# Reshaping a nanobody against phosphoribosyl-ATP diphosphatase

Our target was phosphoribosyl-ATP diphosphatase from Alphaproteobacteria, an enzyme of histidine biosynthesis. The site combined a helical face rich in acidic side chains with a loop leading into a tyrosine.

Here is the target: MINELVKIIRERKNSNPDKSYTSSLLSGGLDKCIDKLEEEFGELKESLNKKKNEVHETADLLYHLLVALEAADVKFEDVLKELEKRKEQSGLEEKNNRS

And here is the starting binder, a nanobody of 116 residues: EVQLVESGGGLVQAGGSLGLSCSASGLILYDLAFGWYRQAPGKQREFVARIKTSMRTYYADTVKGRFTISRDNAKNTVYLQMNSLKPEDTAVYYCSSVDPFYRIYWGQGTLVTVSS

Co-folded model of the target and the binder:
Amino acid sequence: MINELVKIIRERKNSNPDKSYTSSLLSGGLDKCIDKLEEEFGELKESLNKKKNEVHETADLLYHLLVALEAADVKFEDVLKELEKRKEQSGLEEKNNRS
Amino acid sequence: EVQLVESGGGLVQAGGSLGLSCSASGLILYDLAFGWYRQAPGKQREFVARIKTSMRTYYADTVKGRFTISRDNAKNTVYLQMNSLKPEDTAVYYCSSVDPFYRIYWGQGTLVTVSS
Repeated sequence: MINELVKIIRERKNSNPDKSYTSSLLSGGLDKCIDKLEEEFGELKESLNKKKNEVHETADLLYHLLVALEAADVKFEDVLKELEKRKEQSGLEEKNNRS
Repeated sequence: EVQLVESGGGLVQAGGSLGLSCSASGLILYDLAFGWYRQAPGKQREFVARIKTSMRTYYADTVKGRFTISRDNAKNTVYLQMNSLKPEDTAVYYCSSVDPFYRIYWGQGTLVTVSS
């Protein structure tokens, strides 16, 4: 699911920025993507505090995060590898504490 | 099909006021791009104002304090009240929005001319 969204974002990188929102963000550079990500985080903060539209605003934030990572040449797959590494280390620590 | 229809443009003297409106139809993501851009002759299109469904507003620095964006969700309409207009505000004003497939839609544009 989220890997499919990453693929779509990558495919749209070279699309017409006047017709593709993804291309418009990417063509504006990393600073534009970061500014937009900051804006969407503010909307999510308000949404969580008011308990209104949380799923919608979370989806918007996730999408914009993935676009910003693409603009920064950060592979989302490497982010997932980092999280998997942390999970494995936590499981190993738990096992050692039982002995 | 997403359609955006602007109205309200015209000729106004410096210091004057003008109100723009944009009616949206079709399935769109109001929270991503519903608002206004403008393009002066020979310049790139620039951001003017945006309003979220939360009613939070965002403005370009060049228009803060003079322009006010508002929306009527029942009518799917966004408004731009422009006060204290300057000759530098002369441009074609475009309404913009985004659909669930992240496609951008633009209105045809409405010309605002501010004479000195």

The structures and binding outcomes I'll describe all came from computer models of the complex, with nothing measured. Numbering is sequential along each chain, rather than by an antibody scheme. Every variant was made from the best binder so far, which I'll call the baseline, and compared with it. Residues belong to the binder unless I assign them to the target.

## D31→L, R56→K, Y102→A and R103→W

Let's begin with mutations across all three binding loops. In CDR1, D31 hydrogen-bonded to target H56. In CDR2, R56 formed salt bridges with target E43 and E46. In CDR3, Y102 lay against target Y21 and Y63, and R103 grazed target K19.

What this variant did to predicted binding was reduce it sharply. No reliable pose emerged, so I can only suggest that losing the Y102 ring removed useful packing.

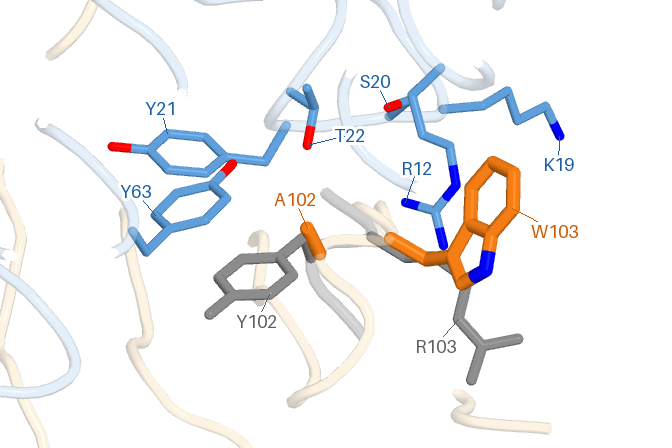
Y102→A and R103→W near target R12, K19, Y21 and Y63, with old side chains gray, new ones orange and target residues blue. The close-ups each come from a single predicted structure, whose polar contacts are dashed; some don't hold up in repeat predictions, and the text doesn't count them.

## L32→F, S54→T, R56→I and R103→K

L32, in CDR1, touched target Y21 and K36, while S54, in CDR2, hydrogen-bonded to target E43. The same two arginines changed with them.

The effect on the modelled hold: much looser. The binder shifted, F32 found no lasting partner, and T54 met target N53 and H56. I56 still touched target E43 but could form no salt bridges, a plausible part of the cost.

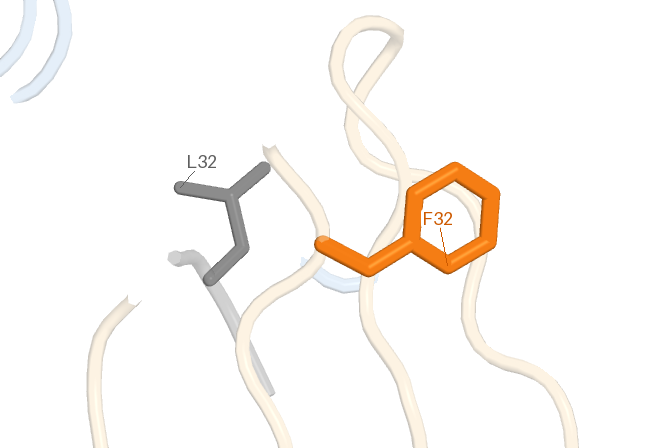
L32→F, with the old binder laid onto the new pose and no target residue near enough to draw.

## R50→Q, S54→E, R56→G and Y58→R

Now consider CDR2 alone. R50 paired with target E39, R56 with target E43 and E46, and both S54 and Y58 hydrogen-bonded to target E43.

Predicted binding strength seemed far below the baseline's, and the binder could not be placed with confidence. Removing two arginines and adding a glutamate probably suited this acidic face poorly, despite the new arginine.

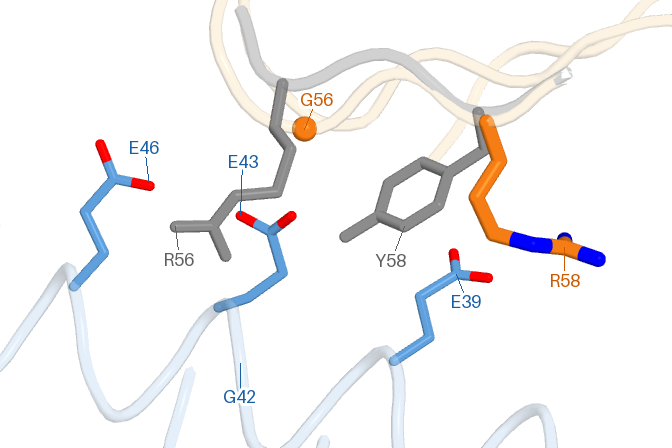
Y58→R and R56→G near target E39, E43 and E46, with the variant laid onto the earlier pose.

## L32→R, S54→T, Y58→L and Y102→H

L32 and Y102 both leaned on target Y21, while the hydroxyls of S54 and Y58 could serve their hydrogen bonds to target E43.

With these mutations, the binder was expected to bind much less avidly. H102 kept the tyrosine's partners, but R32 had no steady contact, L58 merely rested on target E39, and T54 moved to target N53 and H56. The lost hydrogen bonds may have contributed.

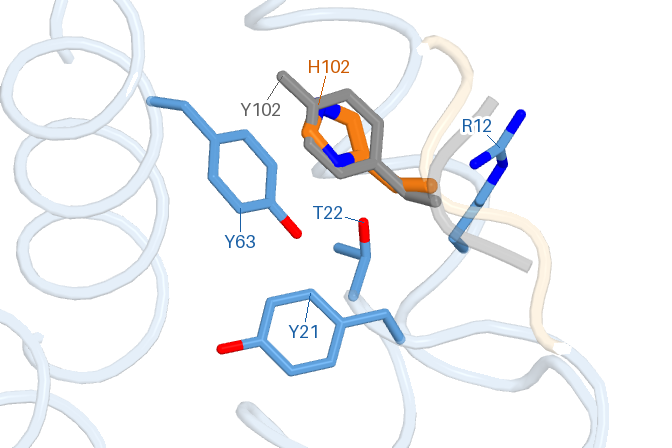
Y102→H beside target R12, Y21, T22 and Y63.

## S54→H and Y58→R

Here only S54 and Y58 changed, both hydrogen-bond partners of target E43.

What this pair did to computed binding was improve it, and the variant became the baseline. H54 settled against target N53 and H56 and hydrogen-bonded to target E57, while R58 formed a salt bridge with target E39. R50 gained a bridge to target E43, and K52 to target E43 and E57.

Better charge matching is the likely explanation. D31 also left the like charges of target E57 and D60, but that had happened in both S54→T variants without rescuing them.

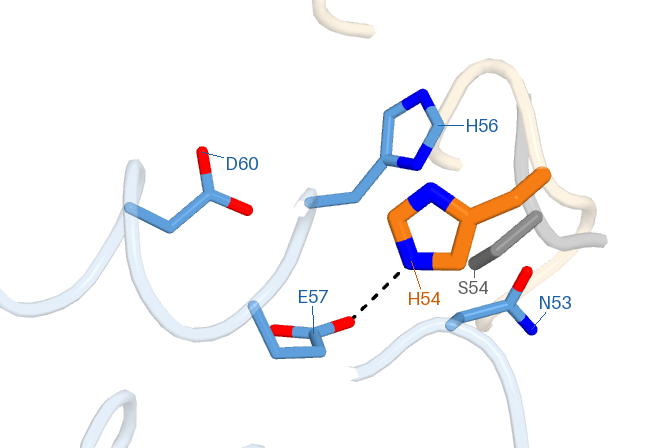
S54→H near target N53, H56, E57 and D60, with the old binder laid onto the new pose.

## R58→H and I104→E

R58 now paired with target E39. I104, in CDR3, lay along target K19, S20 and Y21, sharing a backbone hydrogen bond with that lysine.

The predicted hold came out much looser, with no dependable pose. Histidine is mostly neutral and glutamate is costly to bury, so both patches may have suffered.

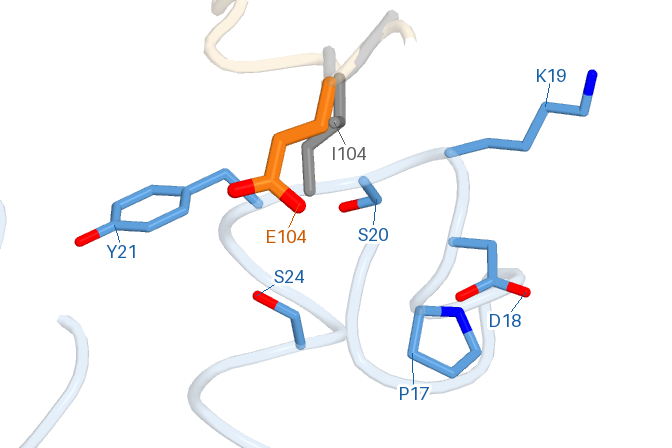
I104→E near target D18, K19, S20 and Y21, with the variant laid onto the earlier pose.

## R50→F and V98→L

R50 bridged target E39 and E43, though it sat near the positive target K36. V98, in CDR3, touched target Y21.

Computed binding strength seemed lower than the baseline's. L98 kept the valine's contact, but F50 only brushed target K36 and E39. The salt bridges were probably worth more than the relief from repulsion.

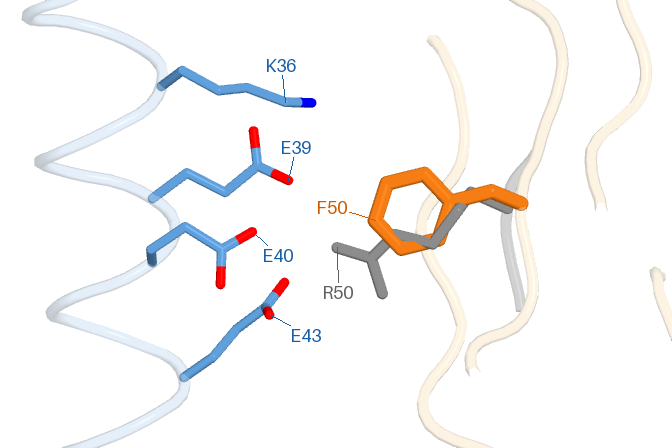
R50→F beside target K36, E39, E40 and E43.

## Y30→W and R103→Y

Now to the edges, where Y30 in CDR1 had no stable contact and R103 hardly reached target K19.

With this pair, the models suggested, the binder might well bind just as before, so the baseline stayed. W30 remained unengaged, and Y103 leaned on target R12, apparently adding little.

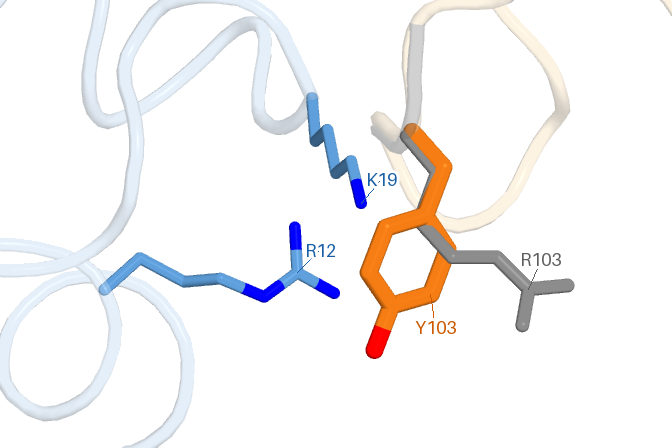
R103→Y beside target R12 and K19.

## R50→Y, K52→Q, R56→E and V98→I

K52, in CDR2, formed salt bridges with target E40, E43, E57 and D60. R50 and R56 also paired with target acids, and V98 met target Y21.

What these mutations did to predicted binding was cut it severely, leaving no trustworthy pose. Neutralizing two positive charges and reversing another probably turned attraction into repulsion.

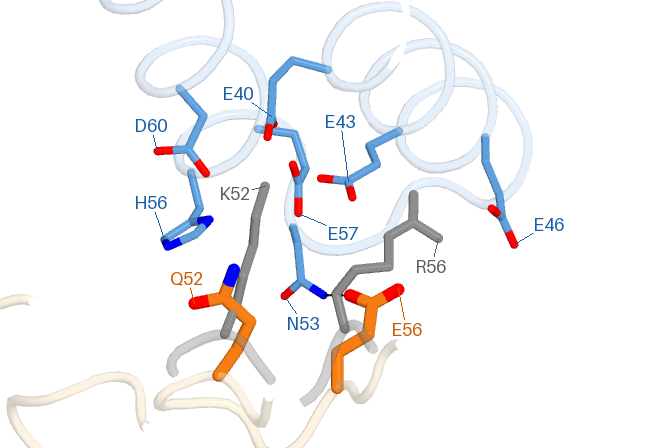
R56→E and K52→Q among target E40, E43, E46, E57 and D60.

## F101→D and I104→L

In CDR3, F101 hydrogen-bonded to target R12 through its backbone, and I104 covered target K19 through Y21.

The effect on the computed hold: tighter, and both mutations were carried forward. The backbone bonds survived, and L104 reached target D18 too. Leucine may have fitted the loop better, or aspartate may have complemented target R12, although no salt bridge appeared. We can't separate the two.

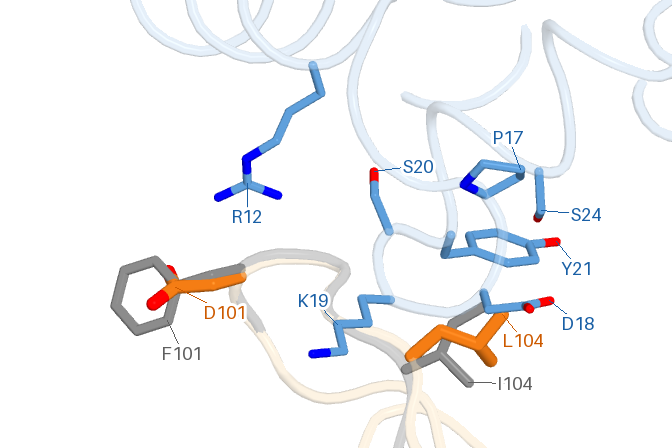
I104→L and F101→D near target R12, D18, K19, S20 and Y21.

## A33→Y and R103→N

A33, in CDR1, made no consistent contact, and R103 now sat near the like charge of target R12.

Predicted binding strength seemed level with the baseline, which stayed in place. Y33 reached target Y21 and H64 and hydrogen-bonded to target E40, while N103 removed the charge clash. The contacts don't explain why no gain followed.

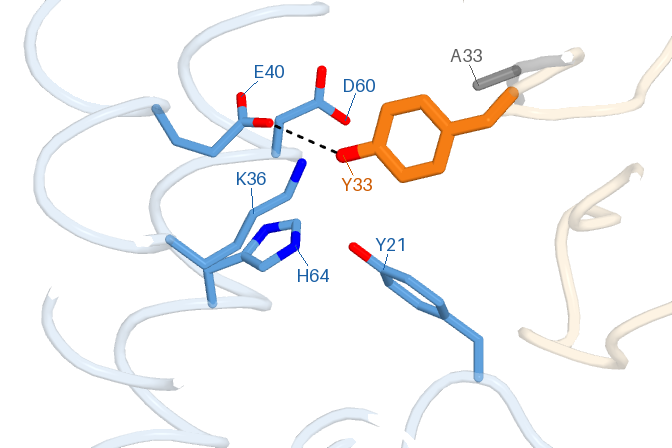
A33→Y among target Y21, K36, E40, D60 and H64.

## R56→Y and Y102→L

R56 lay on target E43 and paired with target E46, while Y102 rested against target Y21 and Y63.

With these replacements, the binder was predicted to bind far less avidly. Y56 touched target E43 and E57 without a salt bridge. L102 kept its backbone bond to target Y21, but its packing was confined to target Y63. Either the lost charge or the lost ring could have mattered.

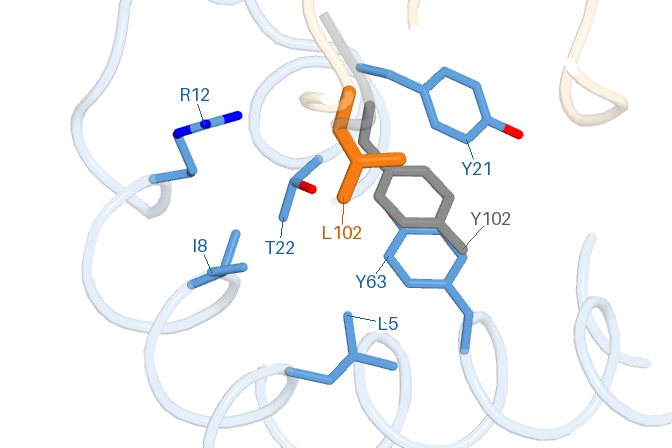
Y102→L near target R12, Y21, T22 and Y63.

## A33→Y, F34→L, M55→G and R103→N

A33 and F34 in CDR1, and M55 in CDR2, had no lasting target partners. R103 still neighboured target R12.

What this variant did to modelled binding was improve it, and all four mutations entered the baseline. Y33 nestled against target Y21, D60 and H64, this time hydrogen-bonding to the aspartate. N103 only skimmed the target.

Remember that A33→Y and R103→N had made no real difference on the same baseline. So F34→L, M55→G or both mattered in this combination, though neither engaged the target. Perhaps they let the loops settle differently.

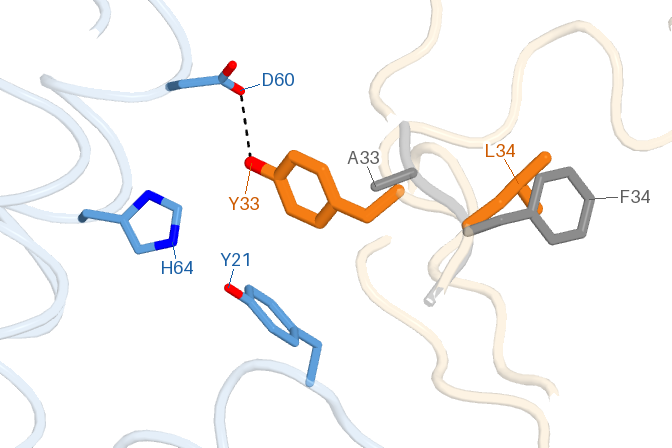
A33→Y and F34→L with target Y21, D60 and H64.

## R50→K and K52→H

R50 bridged target E39 and E43, and K52 sat among target E40, E43, E57 and D60.

The effect on the predicted hold: looser. K50 still found salt bridges, with target E39 and E40, but H52 managed only a hydrogen bond to target E43. A short, mostly neutral histidine probably served that acid cluster poorly.

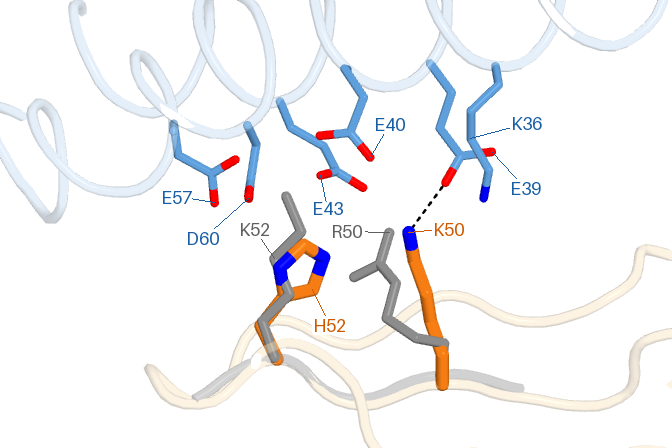
R50→K and K52→H near target E39, E40, E43, E57 and D60.

## K52→D and R56→Y

This variant changed the same lysine along with R56, the partner of target E46.

Modelled binding strength seemed far lower than the baseline's. D52 scarcely reached target N53, Y56 lay against the target's own K52 and N53, and binder R50 traded its salt bridges for one with target E40. Putting an acid among acids likely disrupted the network.

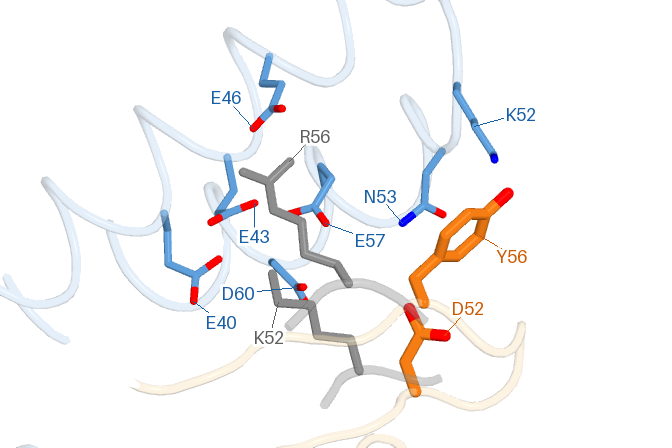
Binder K52→D and R56→Y near target E43, E46, K52, N53 and E57.

## R56→Y and V98→P

Again R56 started out paired with target E46, while V98 touched target Y21.

With this pair, the binder was expected to bind much less avidly. Y56 lay against target E43, E46 and E57, and P98 kept the valine's contact, but Y33 lost target D60. Packing apparently could not replace charge, though proline may also have strained CDR3.

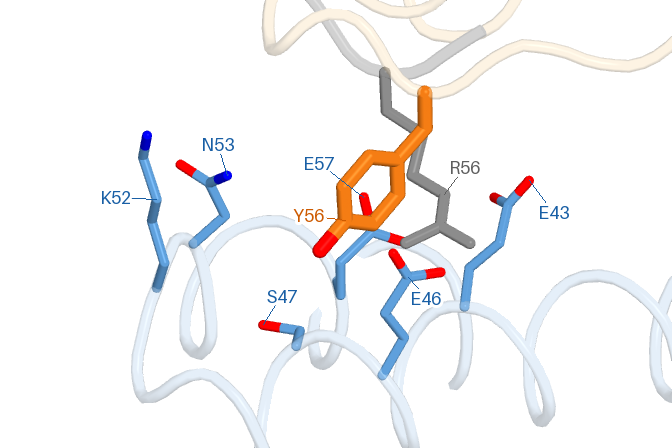
R56→Y near target E43, E46, N53 and E57.

## R50→Y, K52→R, R58→N and Y102→W

R50 and R58 both bridged target E39, K52 held the acid cluster, and Y102 met target Y21 and Y63.

The computed hold became far looser. R52 and W102 kept their predecessors' partners, but Y50 and N58 offered hydrogen bonds in place of salt bridges, and Y33 switched from target D60 to E40. Reduced positive charge was one likely cost.

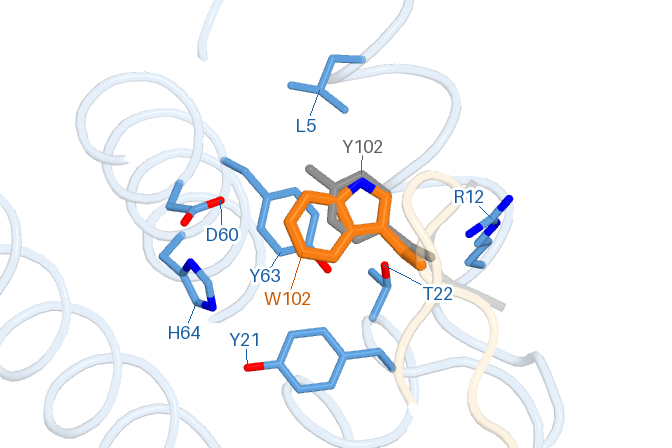
Y102→W near target R12, Y21, Y63 and H64.

## K52→R and R56→K

Here K52, in the acid cluster, and R56, beside target E46, exchanged side chains while keeping their charges.

Predicted binding strength seemed far below the baseline's. K56 retained the arginine's contacts, but R52 lacked the bridge to target E43, and Y33 again left target D60 for E40. That switch accompanied both K52→R variants, so the bulkier arginine may have displaced the tyrosine.

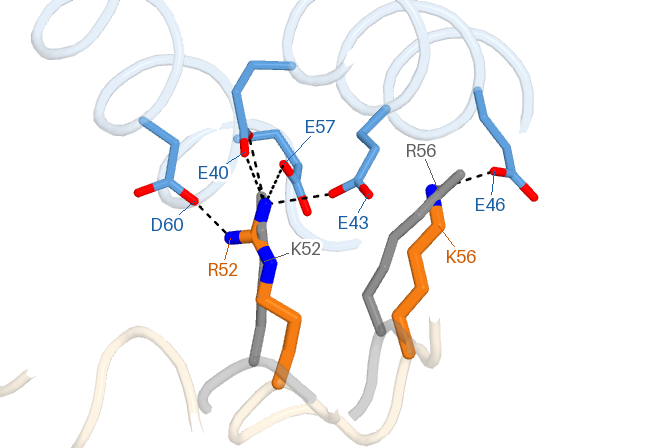
K52→R and R56→K among target E40, E43, E46, E57 and D60.

## The resulting design and what this target wants

The best design carried A33→Y, F34→L, S54→H, M55→G, Y58→R, F101→D, R103→N and I104→L. Its predicted binding was far better than the starting nanobody's, and its interface was modelled with confidence.

Here is its sequence: EVQLVESGGGLVQAGGSLGLSCSASGLILYDLYLGWYRQAPGKQREFVARIKTHGRTRYADTVKGRFTISRDNAKNTVYLQMNSLKPEDTAVYYCSSVDPDYNLYWGQGTLVTVSS

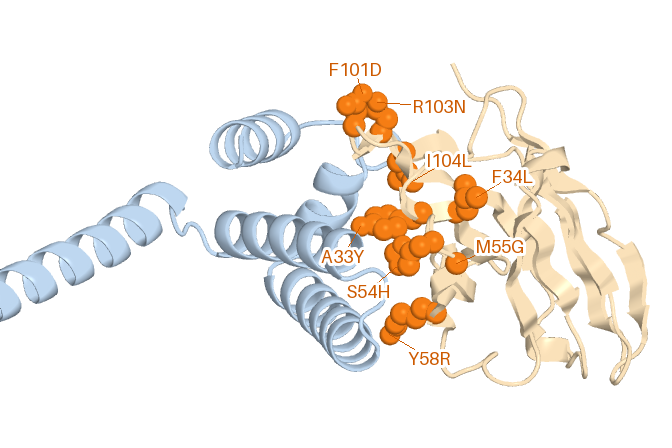
The whole final complex, with the target pale blue, the binder pale orange and side chains that differ from the start as orange spheres.

So what should you take away? Mutations always came in groups, so each preference is an inference. Against the acidic helices, the predictions favor a positive CDR2: R50 and R58 at target E39, K52 among target E40, E43, E57 and D60, and R56 at target E46. Alongside these, they favor rings that can hydrogen-bond, H54 to target E57 and Y33 to target D60, the latter in company with L34 and G55.

Around target Y21, they favor a compact V98, an aromatic Y102 and an aliphatic L104. Hydrogen bonds involving backbone atoms tie D101, Y102, L104 and framework W106 to target R12, Y21, K19 and D18, respectively. Positions 30 and 103 appear more tolerant.

The predictions argue against removing CDR2's positive charges, placing acids at 52, 54, 56 or 104, and replacing Y102. They also caution against treating lysine and arginine as interchangeable, because this target appears to want each charge on a side chain of the shape that fits.